# Reading an antibody interface on RimI, one mutant at a time

The surface this antibody covers centers on a helix near the start of the target chain, with acidic side chains at one end and a mix of polar and hydrophobic ones further along. A second short helical stretch and neighboring loops complete the patch. The target is RimI, the ribosomal protein S18 acetylase, from Gammaproteobacteria.

Target sequence: MKIKTITADETLSLRSQVLRSDKPLSQCVFEGDESATTRHFGAVDETGSIAGIVSVYLNDNPLLKQTNTYQIRAMATASNYRGKGLGNALLNAAECYAKSQGAKLIWANARSTAIGFYTQSGYSLASKEFIIPDIGPHFLVTKVL

The binder is an antibody Fv with a heavy chain (HC) and a light chain (LC).

Starting design: VH: QVQLQESGPGLVKPSETLSLTCTVSGFSISNWFWHWVRQAPGKGLEWLGVINASGTRSYNTPFTSRLTISVDTSKNQFSLKLSSVTAADTAVYYCARLKSASLDHWGQGTLVTVSS VL: EIVLTQSPDFQSVTPKEKVTITCRASQSVSKWLHWYQQKPDQSPKLLIKHTSTLESGIPSRFSGSGSGTDFTLTINSLEAEDAATYYCQQSYSKIWTFGQGTKLEIK

In silico complex, binder last:
Amino acid sequence: MKIKTITADETLSLRSQVLRSDKPLSQCVFEGDESATTRHFGAVDETGSIAGIVSVYLNDNPLLKQTNTYQIRAMATASNYRGKGLGNALLNAAECYAKSQGAKLIWANARSTAIGFYTQSGYSLASKEFIIPDIGPHFLVTKVL
Amino acid sequence: QVQLQESGPGLVKPSETLSLTCTVSGFSISNWFWHWVRQAPGKGLEWLGVINASGTRSYNTPFTSRLTISVDTSKNQFSLKLSSVTAADTAVYYCARLKSASLDHWGQGTLVTVSS
Amino acid sequence: EIVLTQSPDFQSVTPKEKVTITCRASQSVSKWLHWYQQKPDQSPKLLIKHTSTLESGIPSRFSGSGSGTDFTLTINSLEAEDAATYYCQQSYSKIWTFGQGTKLEIK
Repeated sequence: MKIKTITADETLSLRSQVLRSDKPLSQCVFEGDESATTRHFGAVDETGSIAGIVSVYLNDNPLLKQTNTYQIRAMATASNYRGKGLGNALLNAAECYAKSQGAKLIWANARSTAIGFYTQSGYSLASKEFIIPDIGPHFLVTKVL
Repeated sequence: QVQLQESGPGLVKPSETLSLTCTVSGFSISNWFWHWVRQAPGKGLEWLGVINASGTRSYNTPFTSRLTISVDTSKNQFSLKLSSVTAADTAVYYCARLKSASLDHWGQGTLVTVSS
Repeated sequence: EIVLTQSPDFQSVTPKEKVTITCRASQSVSKWLHWYQQKPDQSPKLLIKHTSTLESGIPSRFSGSGSGTDFTLTINSLEAEDAATYYCQQSYSKIWTFGQGTKLEIK
């Protein structure tokens, strides 16, 4: 399994299957996916199949004081590959990219079910729980780079 | 460099199963969504369904009982089977690739005639 | 099911004129409306995606506009090679649909 830069279109299968399974594919395409500052990473096996994804966007959060921050979205792994360190490897790739671009802060709106993963990866809670309509409960999490 | 090519019998008898294969070249079938669309002679385009290599699939409502779309990653192919065909299933059948929620690459199309 | 109704069904046009084709959706499809060109005996070709984004390699005389339920394909200064049937298509819902088509012929 190797972590590689992938195209936005290559994220759609896992975005649909894992994150937005009840939604049309149109809801799996995110604003900024084709921006020059955006990067998409995949955990790719020897056959070229993608077992995990993450996307990272230059996007500031009005709830945070810092500017030039990067947002993580669409963190997902295939169910048969969970618990095998893919999430951490993908997260590290996104963080390294953001740091290489001069960012001092990376953040995510993390699903409440994923808080343990982010806090174990060195992220801090920066909000109380909030609901994203049609998606569910989330927390804002941050990490200094 | 992405090329899609439909293949299969051009003539199918009524009540039998229409079977087509789309061969993808210059591009891996994995990690992408693949569609079937048909066009009856002199008529418009009709979306049939979609599949990806992980087995996610969706079929247009009139076809849910008769249509099966499958993928074979080892051959870089995906296929269509439509059972219990009638003359109304006579059409040019196209395979196509999804990109950015639209169909950016299409095969050449293959005419299938349902006739006794 | 989201029905797409195109207008007109057919138009005979003169080269260099401006041509406008409309597509009306039975319910909102947001920006997820695309246009395809199909020349005689050829497969469809994507012209415009996401309402107004021109696909790579498509001449700039083609443009798209609209939102929600009402969409327009415009061909500025029609060329003879533009004689074709044009289809709108929505990808907003899980069940995709096409308009019935608009056939353009050159006088």

Numbering is sequential along each chain, and residues without an HC or LC label belong to RimI. Every structure and every shift in binding here comes from computation, not from measurement.

At the start, HC W32, HC F33, HC N52, HC K99 and HC S100 meet the first helix, while HC N31 holds the loop around G48. LC W32, LC Y92 and LC K94 cover the stretch from K23 to V29. Each mutant is built on the best design so far and compared with it.

## 1. HC T56I

HC T56, in CDR-H2, has no stable contact with RimI. With isoleucine in its place, predicted affinity increases.

HC I56 rests against S13 and Q17, and nearby HC S54 gains a hydrogen bond to S13. Isoleucine keeps threonine's branched shape but offers more hydrocarbon, which probably helps the loop settle onto the helix. The substitution is carried forward.

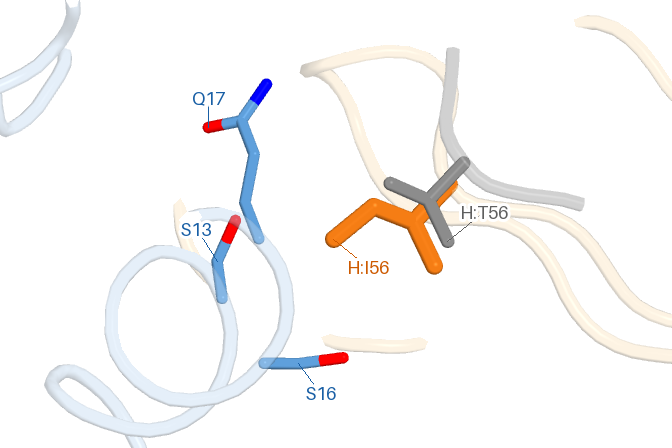
HC T56I beside target S13, S16 and Q17, with the old side chain in gray, the new one in orange and target residues in blue. Only one of the repeated predictions is pictured each time, with dashes for its possible hydrogen bonds; some don't hold up in repeat predictions, and the text doesn't count them.

## 2. HC I56S and HC K99R

Serine replaces the isoleucine touching S13 and Q17, and arginine replaces HC K99 in CDR-H3, which now forms a salt bridge with D9. This mutant ranks lower.

HC S56 makes no lasting contact, HC S54 loses its bond to S13, and HC R99 touches D9 without a salt bridge. Either substitution could be responsible, and neither is kept.

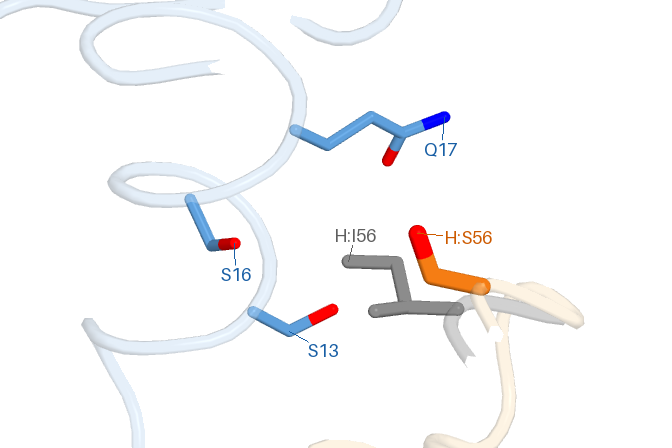
HC I56S with target S13, S16 and Q17.

## 3. HC W32R and HC R57T

HC W32 in CDR-H1 lies against D9 and E10, while HC R57 in CDR-H2 has no regular partner on the target. Changing them to arginine and threonine, respectively, sends computed binding down.

HC R32 touches only D9. HC K99 also packs against D9, but HC S54 and HC I56 lose their hold on the helix. Tryptophan's broad ring may cover this acidic spot better than arginine does, though the pair leaves the cause open.

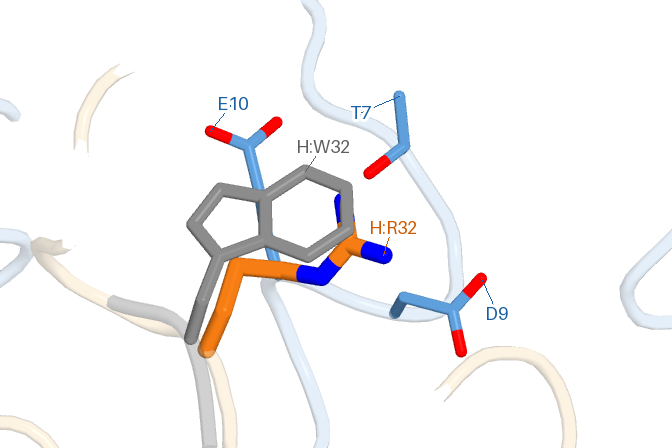
HC W32R with target T7, D9 and E10.

## 4. HC I56L and HC S100A

Leucine takes the position facing S13 and Q17, and alanine replaces HC S100 in CDR-H3, whose backbone hydrogen-bonds to D9. The pair comes out behind in the prediction.

The backbone bond survives, but HC L56 only grazes S16. New contacts from HC S54 to Q17 and HC K99 to D9 apparently do not compensate. Leucine's different branching is a plausible cause, although the alanine may contribute.

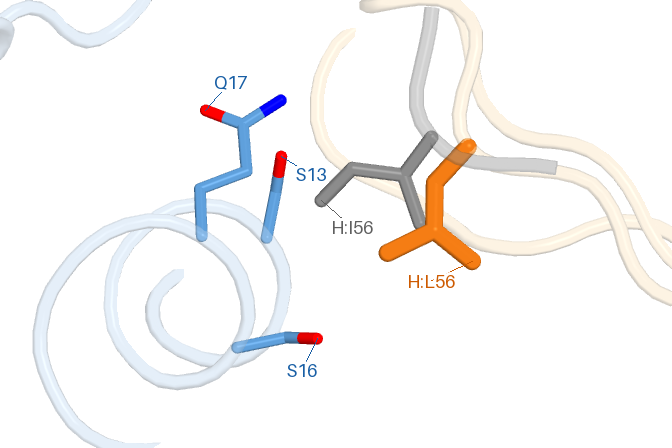
HC I56L with target S13, S16 and Q17.

## 5. HC S100R

Here HC S100, with its backbone bond to D9, changes alone to arginine. Predicted affinity decreases.

HC R100 keeps that bond and reaches E34 to form a salt bridge, while HC K99 packs against D9. However, HC N31 loses contact with S49, and HC I56 with S13. Fitting the long side chain may shift the other loops at a cost that an exposed salt bridge cannot repay.

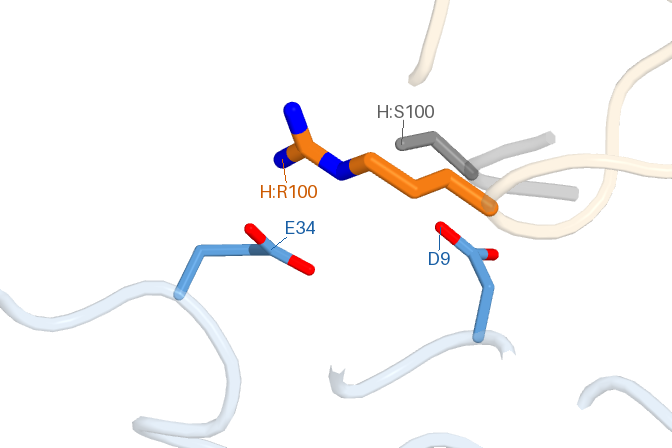
HC S100R with target D9 and E34.

## 6. HC K99V

Valine replaces the lysine that forms a salt bridge with D9. The mutant ranks far lower.

Short and uncharged, HC V99 hardly reaches D9. Both HC S54 and HC I56 let go of S13, although HC S30 gains a hydrogen bond to S49. Losing the charge pair probably unsettles the fit along the helix.

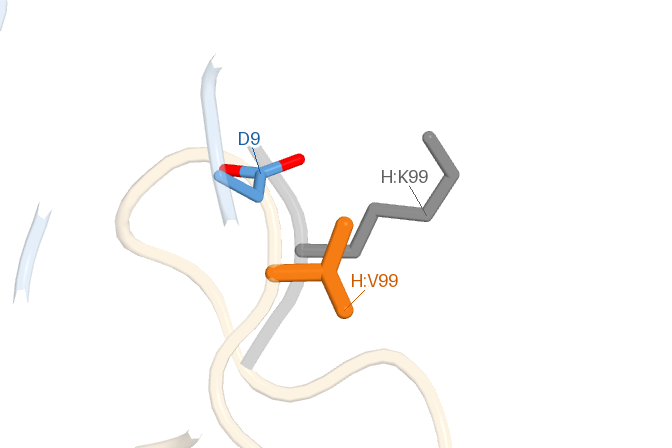
HC K99V with target D9.

## 7. HC K99N

The same lysine, the charged partner of D9, becomes asparagine. Computed binding goes down sharply.

The model gives no reliable placement for this mutant, so contacts cannot explain the result. Asparagine lacks lysine's length and charge, which suggests that polarity alone is not enough here.

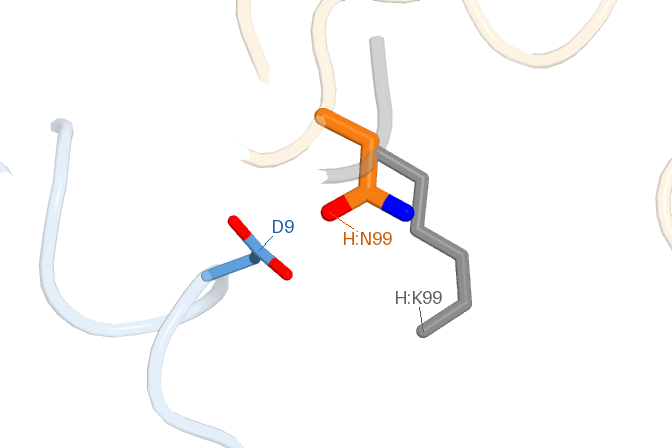
HC K99N with target D9.

## 8. HC A101M

HC A101 in CDR-H3 only brushes D9. Swapping it for methionine is expected to help.

HC M101 settles against L25, S26 and V29, next to the surface that LC W32 covers. Its flexible, nonpolar side chain likely buries hydrophobic surface that alanine cannot reach. It joins HC T56I in the best design so far.

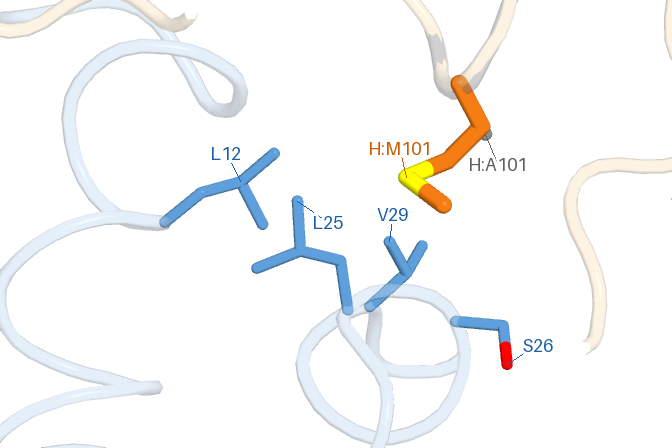
HC A101M with target L12, L25, S26 and V29.

## 9. HC F33M

HC F33 in CDR-H1 spans both helical stretches, touching L12, S13 and L25. With methionine here, the design ranks lower.

HC M33 retains both leucine contacts but not S13, which also loses its contacts with HC S54 and HC I56. The rigid aromatic ring may brace this region in a way that a flexible chain cannot.

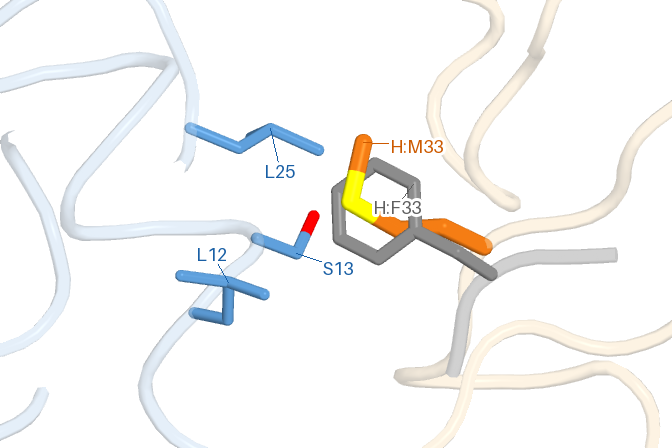
HC F33M with target L12, S13 and L25.

## 10. HC N31H

HC N31 in CDR-H1 hydrogen-bonds to the backbone of G48 and I50 and lies against S49 and I50. Histidine at this position is expected to hurt.

The packing and the bond to I50 remain, and HC S54 gains a bond to Q17, but the bond to G48 disappears. Asparagine's compact amide seems better suited to engaging both backbone sites.

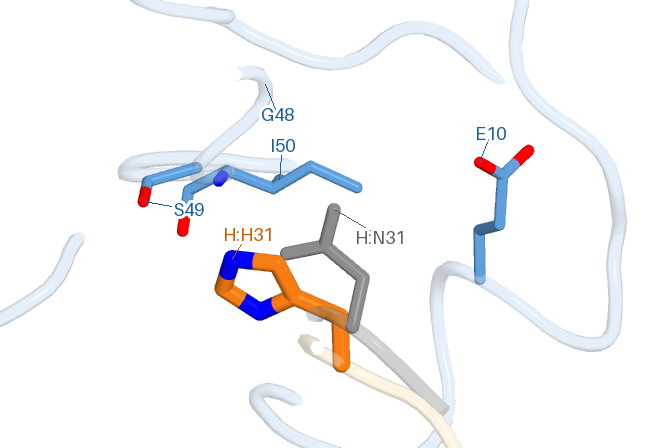
HC N31H with target E10, G48, S49 and I50.

## 11. HC S30L and HC S58T

Leucine replaces HC S30 in CDR-H1, which just skims S49, and threonine replaces HC S58 in CDR-H2, which has no consistent target contact. Together they come out ahead in the prediction.

HC L30 leans on G48, HC T58 still has no steady partner, and HC S54 adds a hydrogen bond to Q17. Glycine leaves its backbone accessible, perhaps giving leucine a surface to cover, but neither substitution is tested alone. Both are carried forward.

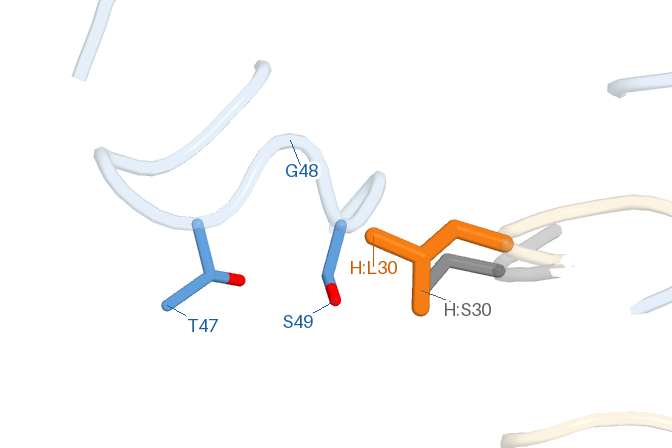
HC S30L with target T47, G48 and S49.

## 12. HC W32R and HC M101L

Arginine replaces the tryptophan over D9 and E10, and leucine replaces the methionine against L25, S26 and V29. Predicted affinity is essentially unchanged.

HC R32 gives up E10 but forms a salt bridge with D9, while HC L101 touches the same residues as methionine. Both swaps may be tolerated, or their effects may cancel. The best design so far stays as it is.

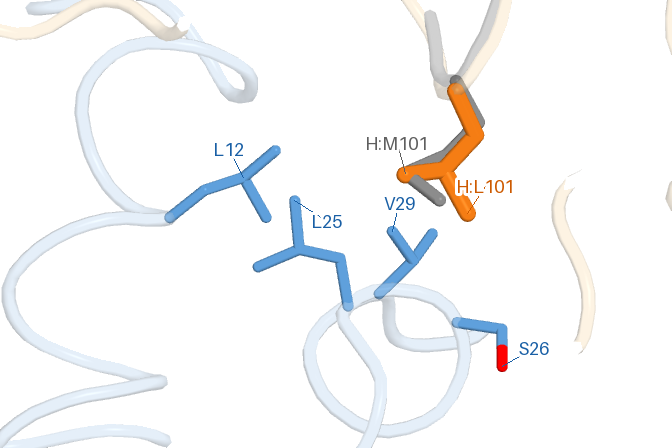
HC M101L with target L12, L25, S26 and V29.

## 13. LC S93D

LC S93 in CDR-L3, in glancing contact with P24, becomes aspartate. Computed binding stays about level.

LC D93 is just as loosely engaged with P24, so the added charge probably has little to act on. The substitution is not kept.

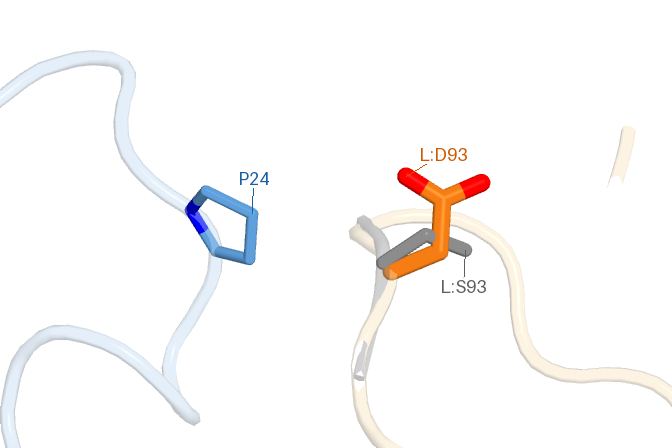
LC S93D with target P24.

## 14. HC F33M

Methionine again replaces the ring touching L12, S13 and L25, now in a design carrying HC L30 and HC T58. Predicted affinity decreases.

This time HC M33 reaches all three residues. Yet HC S54 loses its bonds to S13 and Q17, and HC I56 slips off S13. Both methionine mutants disturb CDR-H2 contacts, suggesting that phenylalanine helps position its neighbors.

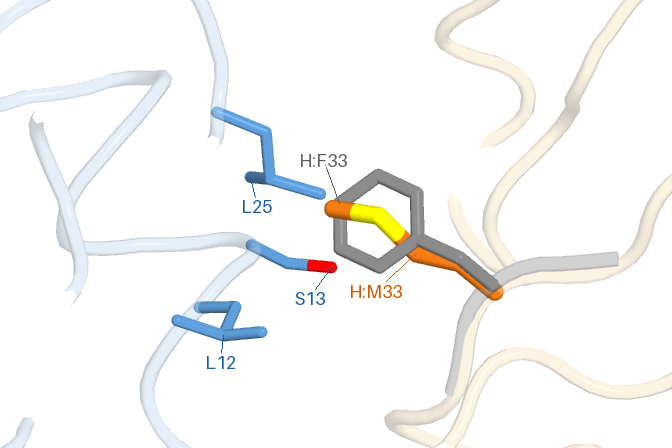
HC F33M shown with target L12, S13 and L25.

## The top-ranked design

The best design overall is mutant 11, which carries HC S30L, HC T56I, HC S58T and HC A101M. It ranks far higher than the start in predicted binding, and its interface is modelled with confidence.

Final design: VH: QVQLQESGPGLVKPSETLSLTCTVSGFSILNWFWHWVRQAPGKGLEWLGVINASGIRTYNTPFTSRLTISVDTSKNQFSLKLSSVTAADTAVYYCARLKSMSLDHWGQGTLVTVSS VL: EIVLTQSPDFQSVTPKEKVTITCRASQSVSKWLHWYQQKPDQSPKLLIKHTSTLESGIPSRFSGSGSGTDFTLTINSLEAEDAATYYCQQSYSKIWTFGQGTKLEIK

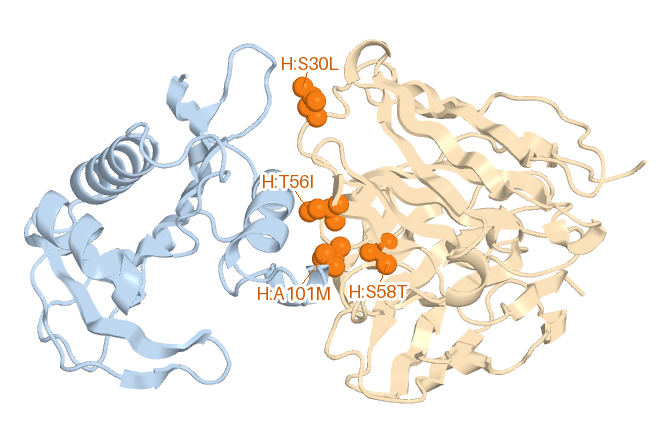
The whole final complex, with RimI in pale blue, the antibody in pale orange and side chains that differ from the start as orange spheres.

## What RimI wants from a binder

Along the first helix, the predictions favor an aromatic HC F33 over L12, S13 and neighboring L25, and a branched, hydrophobic HC I56 against S13 and Q17. HC N52 and HC S54 supply hydrogen bonds beside them. At the acidic end, HC W32 covers D9 and E10, and the backbone of HC S100 bonds to D9. Lysine is the preferred residue tried at HC 99, although its contact with D9 is not a steady feature of the final model.

On one flank, the predictions favor a sizable nonpolar side chain at HC 101 against L25, S26 and V29, with LC W32, LC Y92 and LC K94 alongside. On the other, they favor the amide of HC N31 for the backbone of G48 and I50, and HC L30 as tested together with HC T58.

They argue most strongly against short, neutral residues at HC 99, and also against methionine at HC 33, histidine at HC 31 and arginine at HC 100. Above all, they favor protecting the contacts around S13, since every mutant that loses one ranks lower, even when it gains a salt bridge elsewhere.